A methionine, with its long, flexible, oily side chain, sits between a tyrosine and an arginine on a helix of a cyanobacterial protein annotated as a catechol 2,3-dioxygenase or other lactoylglutathione lyase family enzyme. That protein is the target, and the binder is a nanobody. All structures and outcomes here are computed predictions, and real binding may differ.

Target sequence: MKFGHTVIWVDDVVKTVEFYEKAFGLVRRTLLDKGQSIWAEIETGNTTLAFSSSSEAQKLFPGGFHPNDLTQPPPLIQISFITPDVGSAYMRAIGAGAKTLDAPKTQPGGQTIARVRDPNGVLVSLVSG

Starting nanobody: EVQLVESGGGLVQPGGSLRLSCAASGRTFSIIVMGWFRQAPGQEREFVALILRSDGSTDYSDSAKGRFTISRDNAKNTVYLQMNSLKPEDTGVYFCAALLRDNLEGAYWGQGTQVTVSS

Predicted complex (target, then binder):
């Protein structure tokens, strides 16, 4: 068994992909318009970060769900991106519209970490590795 | 291309104040974010403050919050860092940084200005 991809459901898939391209320098791999929903994939190396329309989630989860929403506390799932320059990456993410949670700080042991929320309220960390 | 020149560093006693300036030249209309970072000898460069070009929104590190203020003069393409209540821990080289909207690879950096806080 291998870890294949993560799917995040959002209201506006295209806007979300554009944010990830601008904020983190990532590149879209796939964008499929399925009529009433959109499926997108971001190139992230050995795994895939994917986004799907909230309208599809409503069909899959008729018992309900907590939508991704920046006005609410973040769900306790974090996406982490590794970068050699956390300070520059953080400045780029904020400039693209991310909301700060933790400004870049070097931890005991030498790792630098920053945390932001994307426009959908998804928790994202930037880590020096 | 953007060039950044910092000024305003110096020697100051604990509790004192300094105002740093960073003048940008070149493709300044492409700048979307400017910020301040600092580096003490033997340590990694750490974030201090940033300001967005679009709406002037600011953000600060925990150590800067309440003591430092970033501001801008768009007509001069200059950002400032007002540093009050300075502590010995604030000692380091302060670098200005700028991010351009069409550069996905990283920020442009100045040469730095030395700030020394000692009794």
């Amino acid at each position: 068994m291998k870890f294949g991809h993560t799917v995040i459901w959002v209201d506006d898939v295209v806007k979300t992909v554009e944010f990830y391209e601008k904020a983190f320098g990532l590149v879209r791999r796939t964008l499929l318009d399925k009529g009433q929903s959109i499926w997108a994939e971001i190139e992230t190396g050995n795994t895939t970060l994917a986004f799907s329309s909230s309208s599809e989630a409503q069909k899959l989860f008729p018992g309900g769900f907590h939508p991704n929403d920046l006005t609410q506390p973040p769900p306790l799932i974090q996406i982490s991106f590794i970068t050699p320059d956390v300070g520059s990456a953080y400045m780029r993410a904020i400039g693209a519209g991310a909301k700060t949670l933790d400004a870049p700080k070097t931890q005991p042991g030498g790792q630098t970490i920053a945390r932001v929320r994307d426009p959908n309220g998804v928790l994202v960390s930037l880590v020096s590795g | 291309e953007v060039q950044l020149v910092e000024s305003g560093g110096g020697l100051v006693q604990p509790g004192g104040s300094l105002r740093l300036s960073c003048a940008a030249s070149g493709r300044t209309f492409s700048i979307i974010v400017m910020g301040w970072f600092r580096q003490a000898p033997g340590q990694e460069r750490e974030f201090v403050a940033l300001i967005l070009r679009s709406d002037g929104s600011t953000d600060y590190s925990d150590s800067a919050k309440g003591r430092f203020t970033i501001s801008r003069d768009n007509a001069k393409n200059t950002v400032y860092l007002q540093m009050n209540s300075l502590k010995p821990e604030d000692t380091g080289v302060y670098f200005c940084a700028a991010l351009l909207r069409d550069n996905l690879e990283g920020a442009y950096w100045g040469q730095g200005t030395q700030v020394t806080v000692s009794s």

Numbering runs sequentially along each chain, without an antibody scheme. Every swap is made in the binder, on the best design so far, called the baseline.

## Mutant 1: L52P

The starting binder has no reliable pose, so L52 in CDR2 has no assignable partner. Is L52P predicted to damage binding?

It isn't; little changes, and the baseline stays. With neither version docking convincingly, the tie says little about this position.

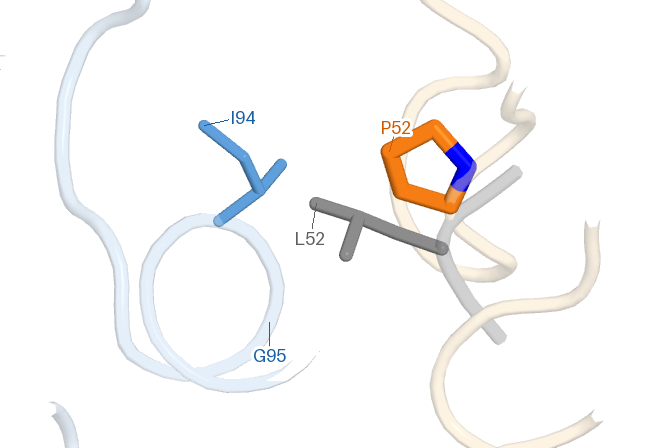
L52P beside target I94 and G95, with the old side chain gray, the new one orange and target residues blue, as in every close-up. Here and below, any dashes link polar atoms that lie close in one sampled model; some don't hold up in repeat predictions, and the text doesn't count them.

## Mutant 2: G106D

G106 in CDR3 likewise has no assignable partner. Does G106D weaken or strengthen the predicted association?

It strengthens it greatly and becomes the baseline. The aspartate makes no lasting contact with the target, so the benefit is probably indirect: replacing a flexible glycine may settle the loop into a shape that can dock.

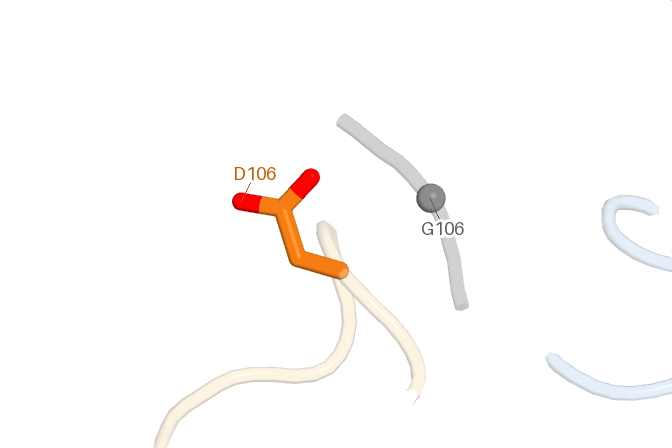
G106D, with no target residue near enough to draw.

## Mutant 3: I32D

I32 in CDR1 rests against target G95. What does I32D do to the modelled interaction?

It loosens it severely, leaving no credible pose. Glycine offers mostly backbone, and a short, charged side chain is probably costly to bury against it.

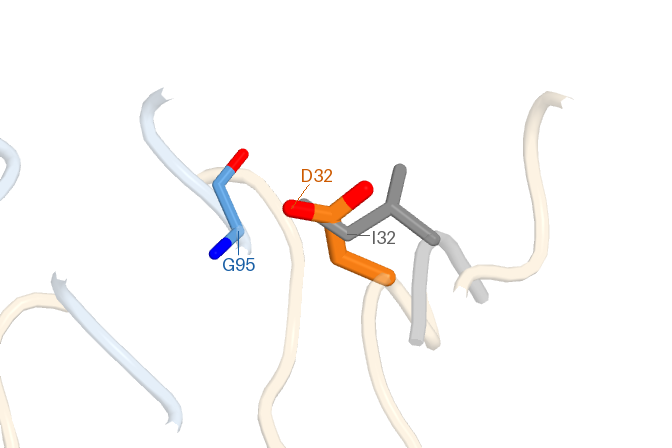
I32D beside target G95.

## Mutant 4: L104H

L104 in CDR3 lies against target K22, R92 and A96. Does L104H affect predicted binding?

It seems to: binding weakens sharply. The binder shifts, and the histidine finds no stable partner. A polar ring may be a poor match for alanine and the oily stems of lysine and arginine.

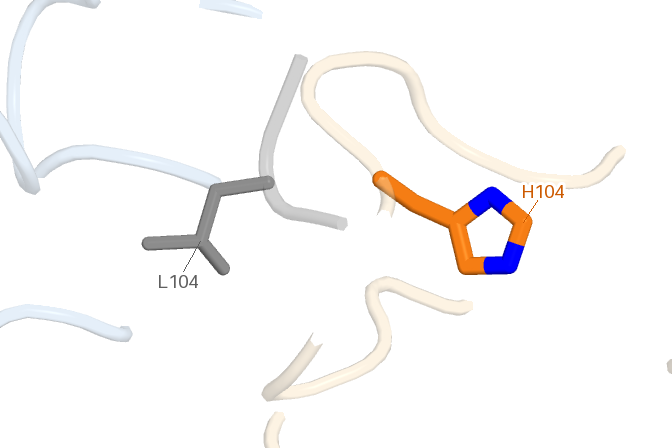
L104H, with the earlier binder overlaid on the mutant's pose and no target residue near enough to draw.

## Mutant 5: L104Y

Is L104Y, at that same leucine against target K22, R92 and A96, expected to damage binding?

It is, badly. Tyrosine keeps K22 and R92 and adds a backbone hydrogen bond to R92, but loses A96. The spot seems to suit a branched aliphatic side chain better than a flat ring.

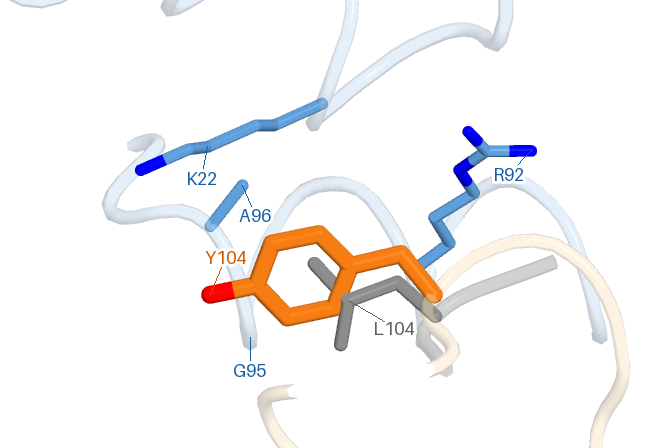
L104Y among target K22, R92, G95 and A96.

## Mutant 6: L50R+L52D+L104F

In CDR2, L50 covers target Y90, M91 and I94, while L52 grazes I94. L104 meets target K22, R92 and A96. Does L50R+L52D+L104F weaken or strengthen the predicted association?

It weakens it greatly, and no dependable pose remains. Charges facing a hydrophobic patch and another ring at 104 are all plausible causes.

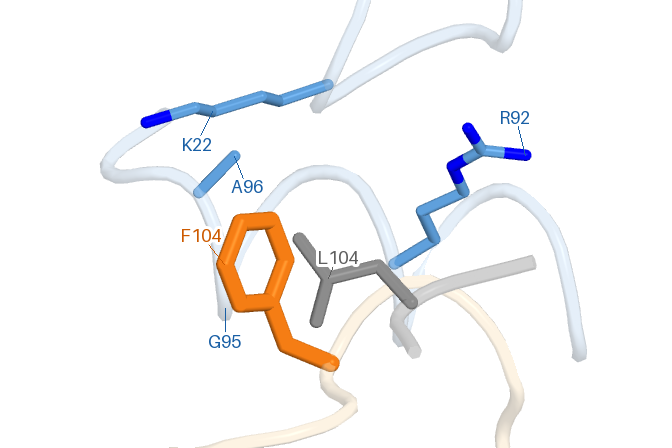
L104F among target K22, R92, G95 and A96.

## Mutant 7: M34V+D59V

M34 in CDR1 has no consistent partner. D59 in CDR2 hydrogen-bonds to target Y90 and touches T100. What does M34V+D59V do to the modelled interaction?

It tightens it, and both swaps join the baseline. V59 trades the hydrogen bond for nonpolar contact with Y90 and keeps T100, perhaps sparing the cost of burying a charge. V34 makes no lasting target contact but could help from within the nanobody, so neither swap earns sole credit.

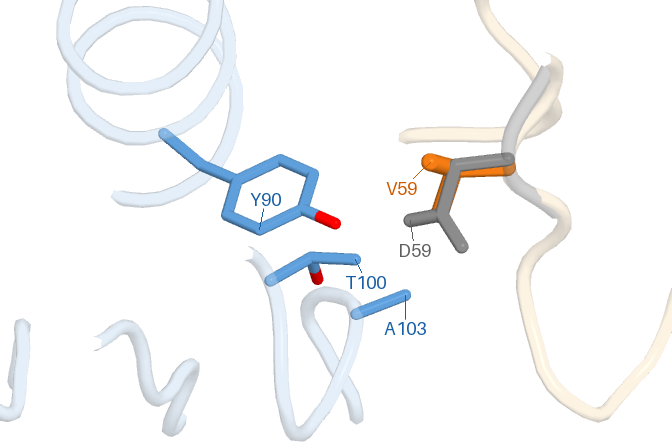
D59V near target Y90, T100 and A103.

## Mutant 8: V59D+L99K+E105Y

V59 touches target Y90 and T100. In CDR3, L99 lies against target M91 and R92, and E105 against R92. Does V59D+L99K+E105Y affect predicted binding?

It seems to: binding falls steeply, with no trustworthy pose. Lysine would bring positive charge toward R92 just as a nearby negative charge disappears, though the return of aspartate at 59 may also contribute.

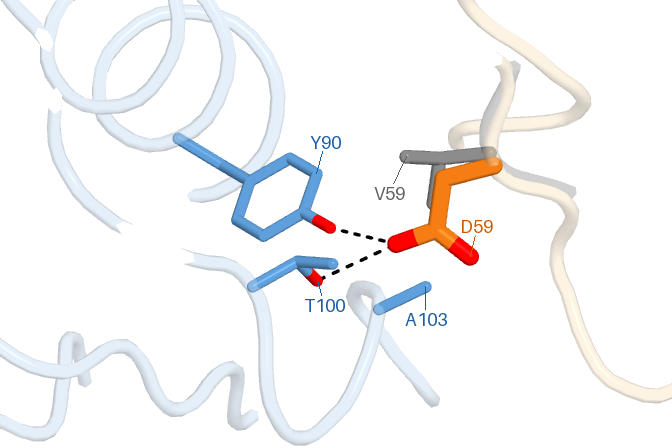
V59D near target Y90, T100 and A103.

## Mutant 9: V33G+L50I+L99R

V33 in CDR1, L50 and L99 all touch target M91. L50 also meets target Y90 and I94, and L99 meets R92. Is V33G+L50I+L99R expected to damage binding?

It is, severely, and the binder no longer docks convincingly. Together the swaps probably dismantle the oily surround of M91 by removing one side chain, reshaping another and charging a third.

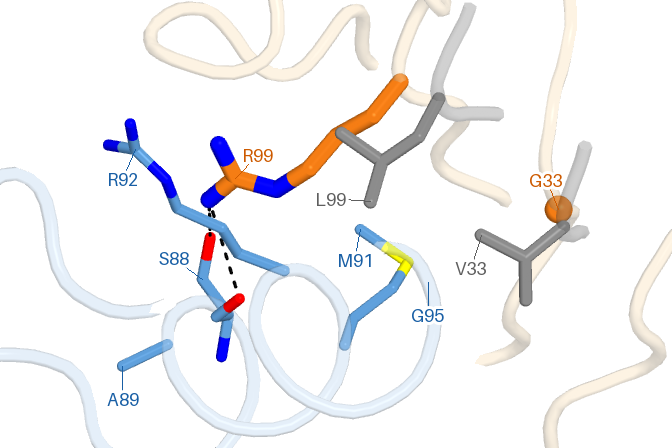
L99R and V33G near target S88, A89, M91, R92 and G95.

## Mutant 10: I32Q

I32 still rests against target G95. Does I32Q weaken or strengthen the predicted association?

It does neither, and the baseline stays. Glutamine keeps the contact and hydrogen-bonds to the backbone of G95. Unlike aspartate, it is neutral and can donate a hydrogen bond, which may offset the loss of isoleucine's hydrophobic surface.

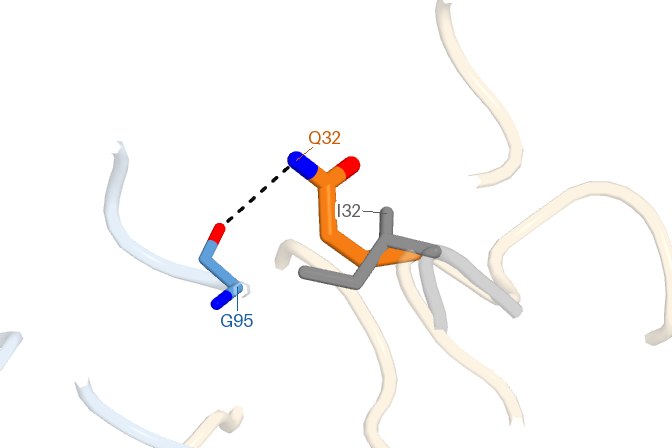
I32Q beside target G95.

## Mutant 11: I32L+G35Y

I32 contacts target G95, and G35, also in CDR1, only brushes target M91. What does I32L+G35Y do to the modelled interaction?

It loosens it greatly. L32 hardly reaches G95, while Y35 presses on M91 and hydrogen-bonds to its backbone. Binder W109 gains M91 and L104 gains G95, but V33 and L50 lose M91, and L52 loses I94. The tyrosine may fill space that the methionine needs.

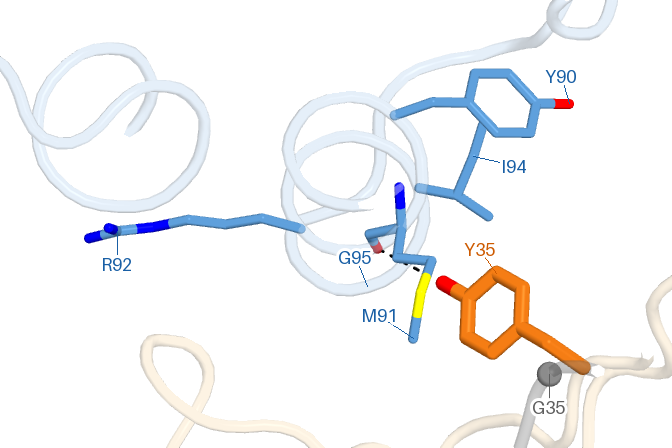
G35Y near target Y90, M91, R92, I94 and G95.

## Mutant 12: L50R

L50 covers target Y90, M91 and I94. Does L50R alone affect predicted binding?

It seems to: binding weakens sharply. Arginine only skims those residues and target T100. Although binder L104 gains G95, L52 loses I94, V59 loses Y90 and A97 loses M91. A long, charged side chain apparently disrupts the whole hydrophobic patch.

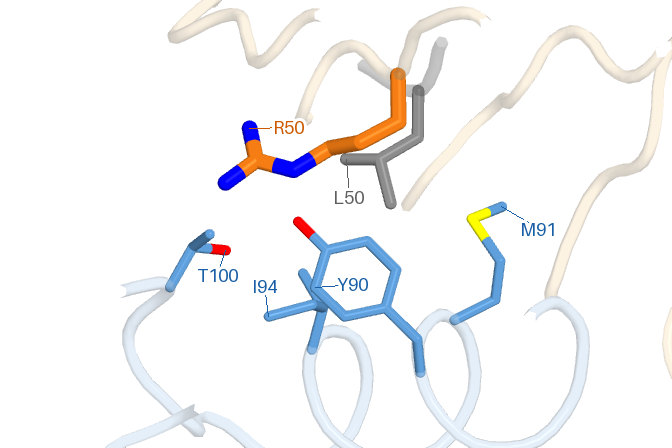
L50R near target Y90, M91, I94 and T100.

## Mutant 13: A97V+L99V+L104F

In the current baseline's CDR3, A97 touches target M91, L99 touches M91 and R92, and L104 touches A96. Is A97V+L99V+L104F expected to damage binding?

It is, badly. Both valines keep their partners, while F104 leaves A96 for K22 and a backbone hydrogen bond to R92. The binder shifts, V59 loses Y90, and binder D62 loses its salt bridge to target K105. The ring resembles the earlier tyrosine, but the valines may share responsibility.

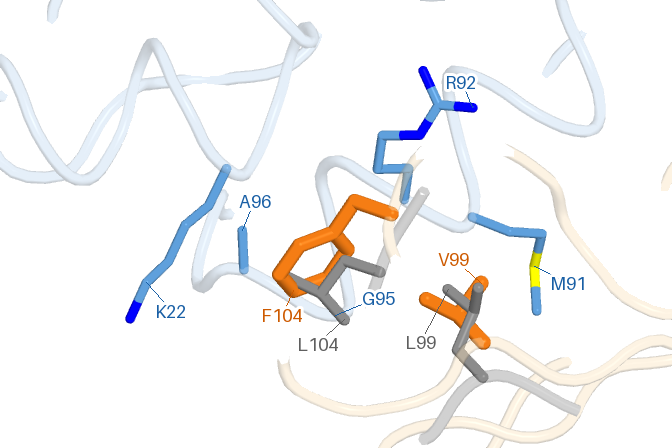
L104F and L99V near target K22, M91, R92, G95 and A96.

## Mutant 14: L50P+V59L

L50 meets target Y90, M91 and I94, and V59 meets Y90 and T100. Does L50P+V59L weaken or strengthen the predicted association?

It weakens it greatly. P50 retains only I94, and L59 lies against target T100, D102 and A103. Both positions let go of Y90, which may explain the loss, and proline could also distort the binder's strand.

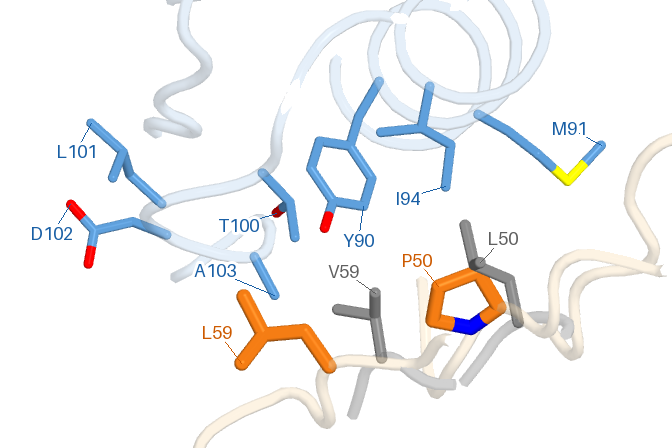
V59L and L50P near target Y90, M91, I94, T100, L101, D102 and A103.

## Mutant 15: I32Q+D55E+A107F

I32 rests against target G95, D55 in CDR2 has no regular partner, and A107 in CDR3 just grazes target M91. What does I32Q+D55E+A107F do to the modelled interaction?

It tightens it, and all three swaps join the baseline. Q32 again hydrogen-bonds to the G95 backbone, E55 stays unpartnered, and F107 settles against target S88 and M91. Since I32Q alone changes little, added cover from the ring is the likeliest explanation, though no mutant isolates it.

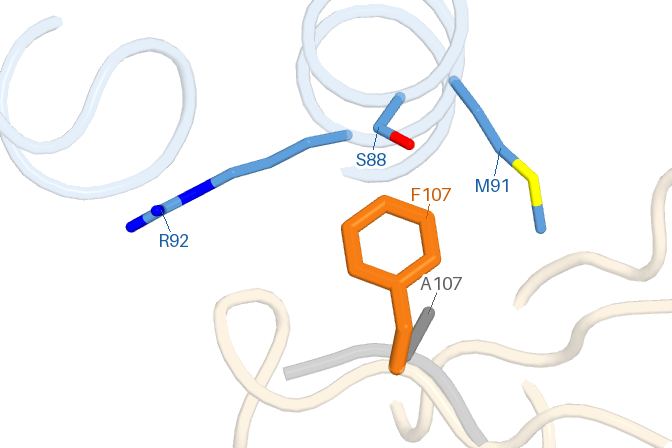
A107F near target S88, M91 and R92.

## Mutant 16: L52R+V59D

L52 lies against target I94, and V59 against Y90 and T100. Does L52R+V59D affect predicted binding?

It seems to: binding drops steeply. R52 still touches I94, and D59 keeps T100 and regains the hydrogen bond to Y90. The contacts alone don't explain the drop, but burying charges beside hydrophobic residues may be costly.

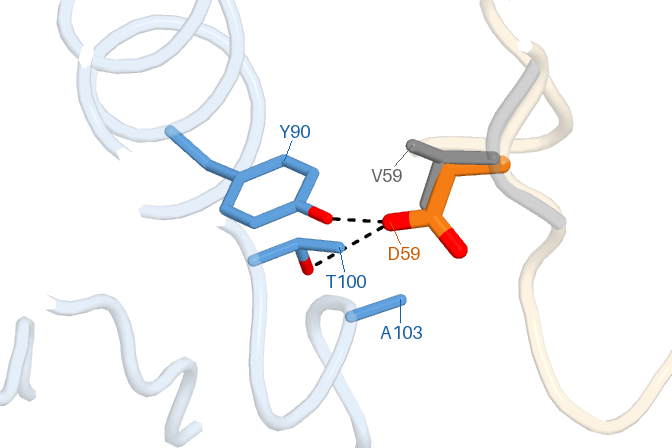
V59D near target Y90, T100 and A103.

## Mutant 17: A97W

The small A97 sits against target M91. Is A97W expected to damage binding?

It is, severely. Tryptophan still touches M91, and binder E105 gains a salt bridge to R92, but V59 loses Y90. The large ring probably crowds the methionine and disturbs the fit farther away.

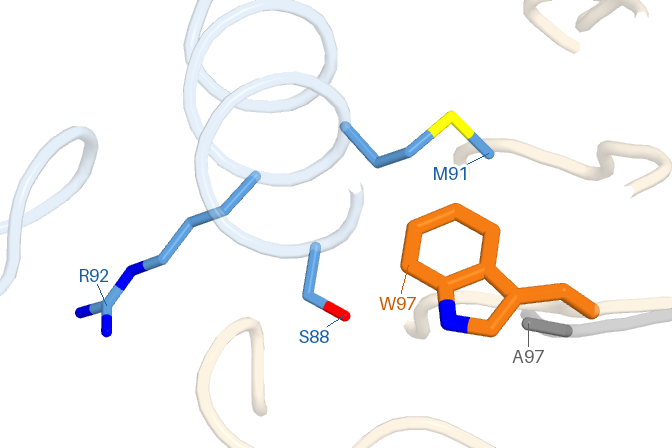
A97W near target S88, M91 and R92.

## Mutant 18: G35M+L99Y

G35 lightly brushes target M91, and L99 lies against M91 and R92. Does G35M+L99Y weaken or strengthen the predicted association?

It weakens it greatly, leaving no reliable pose. Both swaps add bulk around M91, and either could obstruct it.

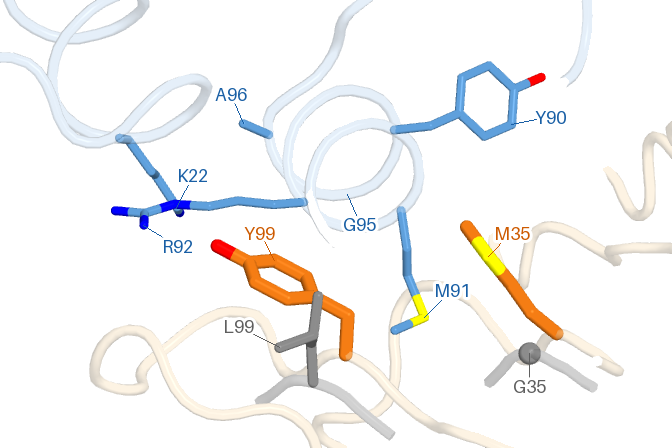
L99Y and G35M near target K22, Y90, M91, R92, G95 and A96.

## What the target asks of a binder

The best design is mutant 15, which carries I32Q+M34V+D55E+D59V+G106D+A107F. It has a confidently modelled interface and is predicted to bind far better than the start.

Final nanobody: EVQLVESGGGLVQPGGSLRLSCAASGRTFSIQVVGWFRQAPGQEREFVALILRSEGSTVYSDSAKGRFTISRDNAKNTVYLQMNSLKPEDTGVYFCAALLRDNLEDFYWGQGTQVTVSS

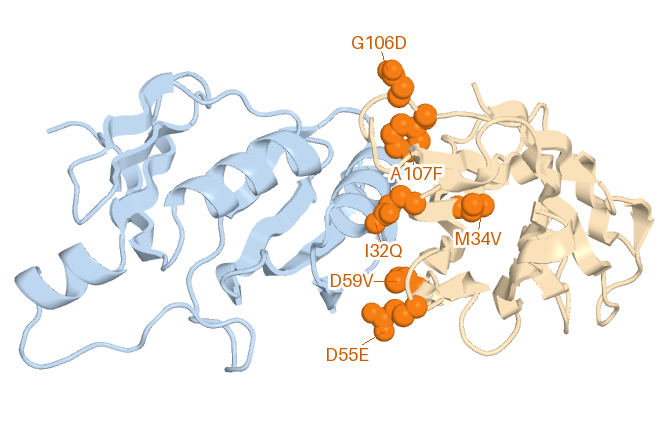
The final complex, with the target pale blue, the binder pale orange and side chains that differ from the start as orange spheres.

The predictions favor a fitted hydrophobic pocket around target M91, formed by binder V33, F37, L50, A97, L99 and F107. Positions 35 and 97 appear to need small residues, while 107 has room for a ring. Beside the pocket, binder F47, L50 and V59 cover target Y90, and L50 and L52 cover I94.

At the edges, the predictions favor leucine at binder 104 against target A96, and isoleucine or glutamine at 32 against G95. Framework residues R45 and D62 form salt bridges with target D85 and K105, though no swap tests them. Aspartate at binder 106 is strongly favored despite lacking a target partner.

The predictions disfavor arginine at 50, aspartate at 32, tryptophan at 97 and aromatic rings at 104. Charges at 52, 59 or 99 and bulk at 35 or 99 also look risky, on evidence from combined swaps. Here, a new hydrogen bond or salt bridge is not expected to make up for disturbing the hydrophobic fit around target Y90, M91 and I94.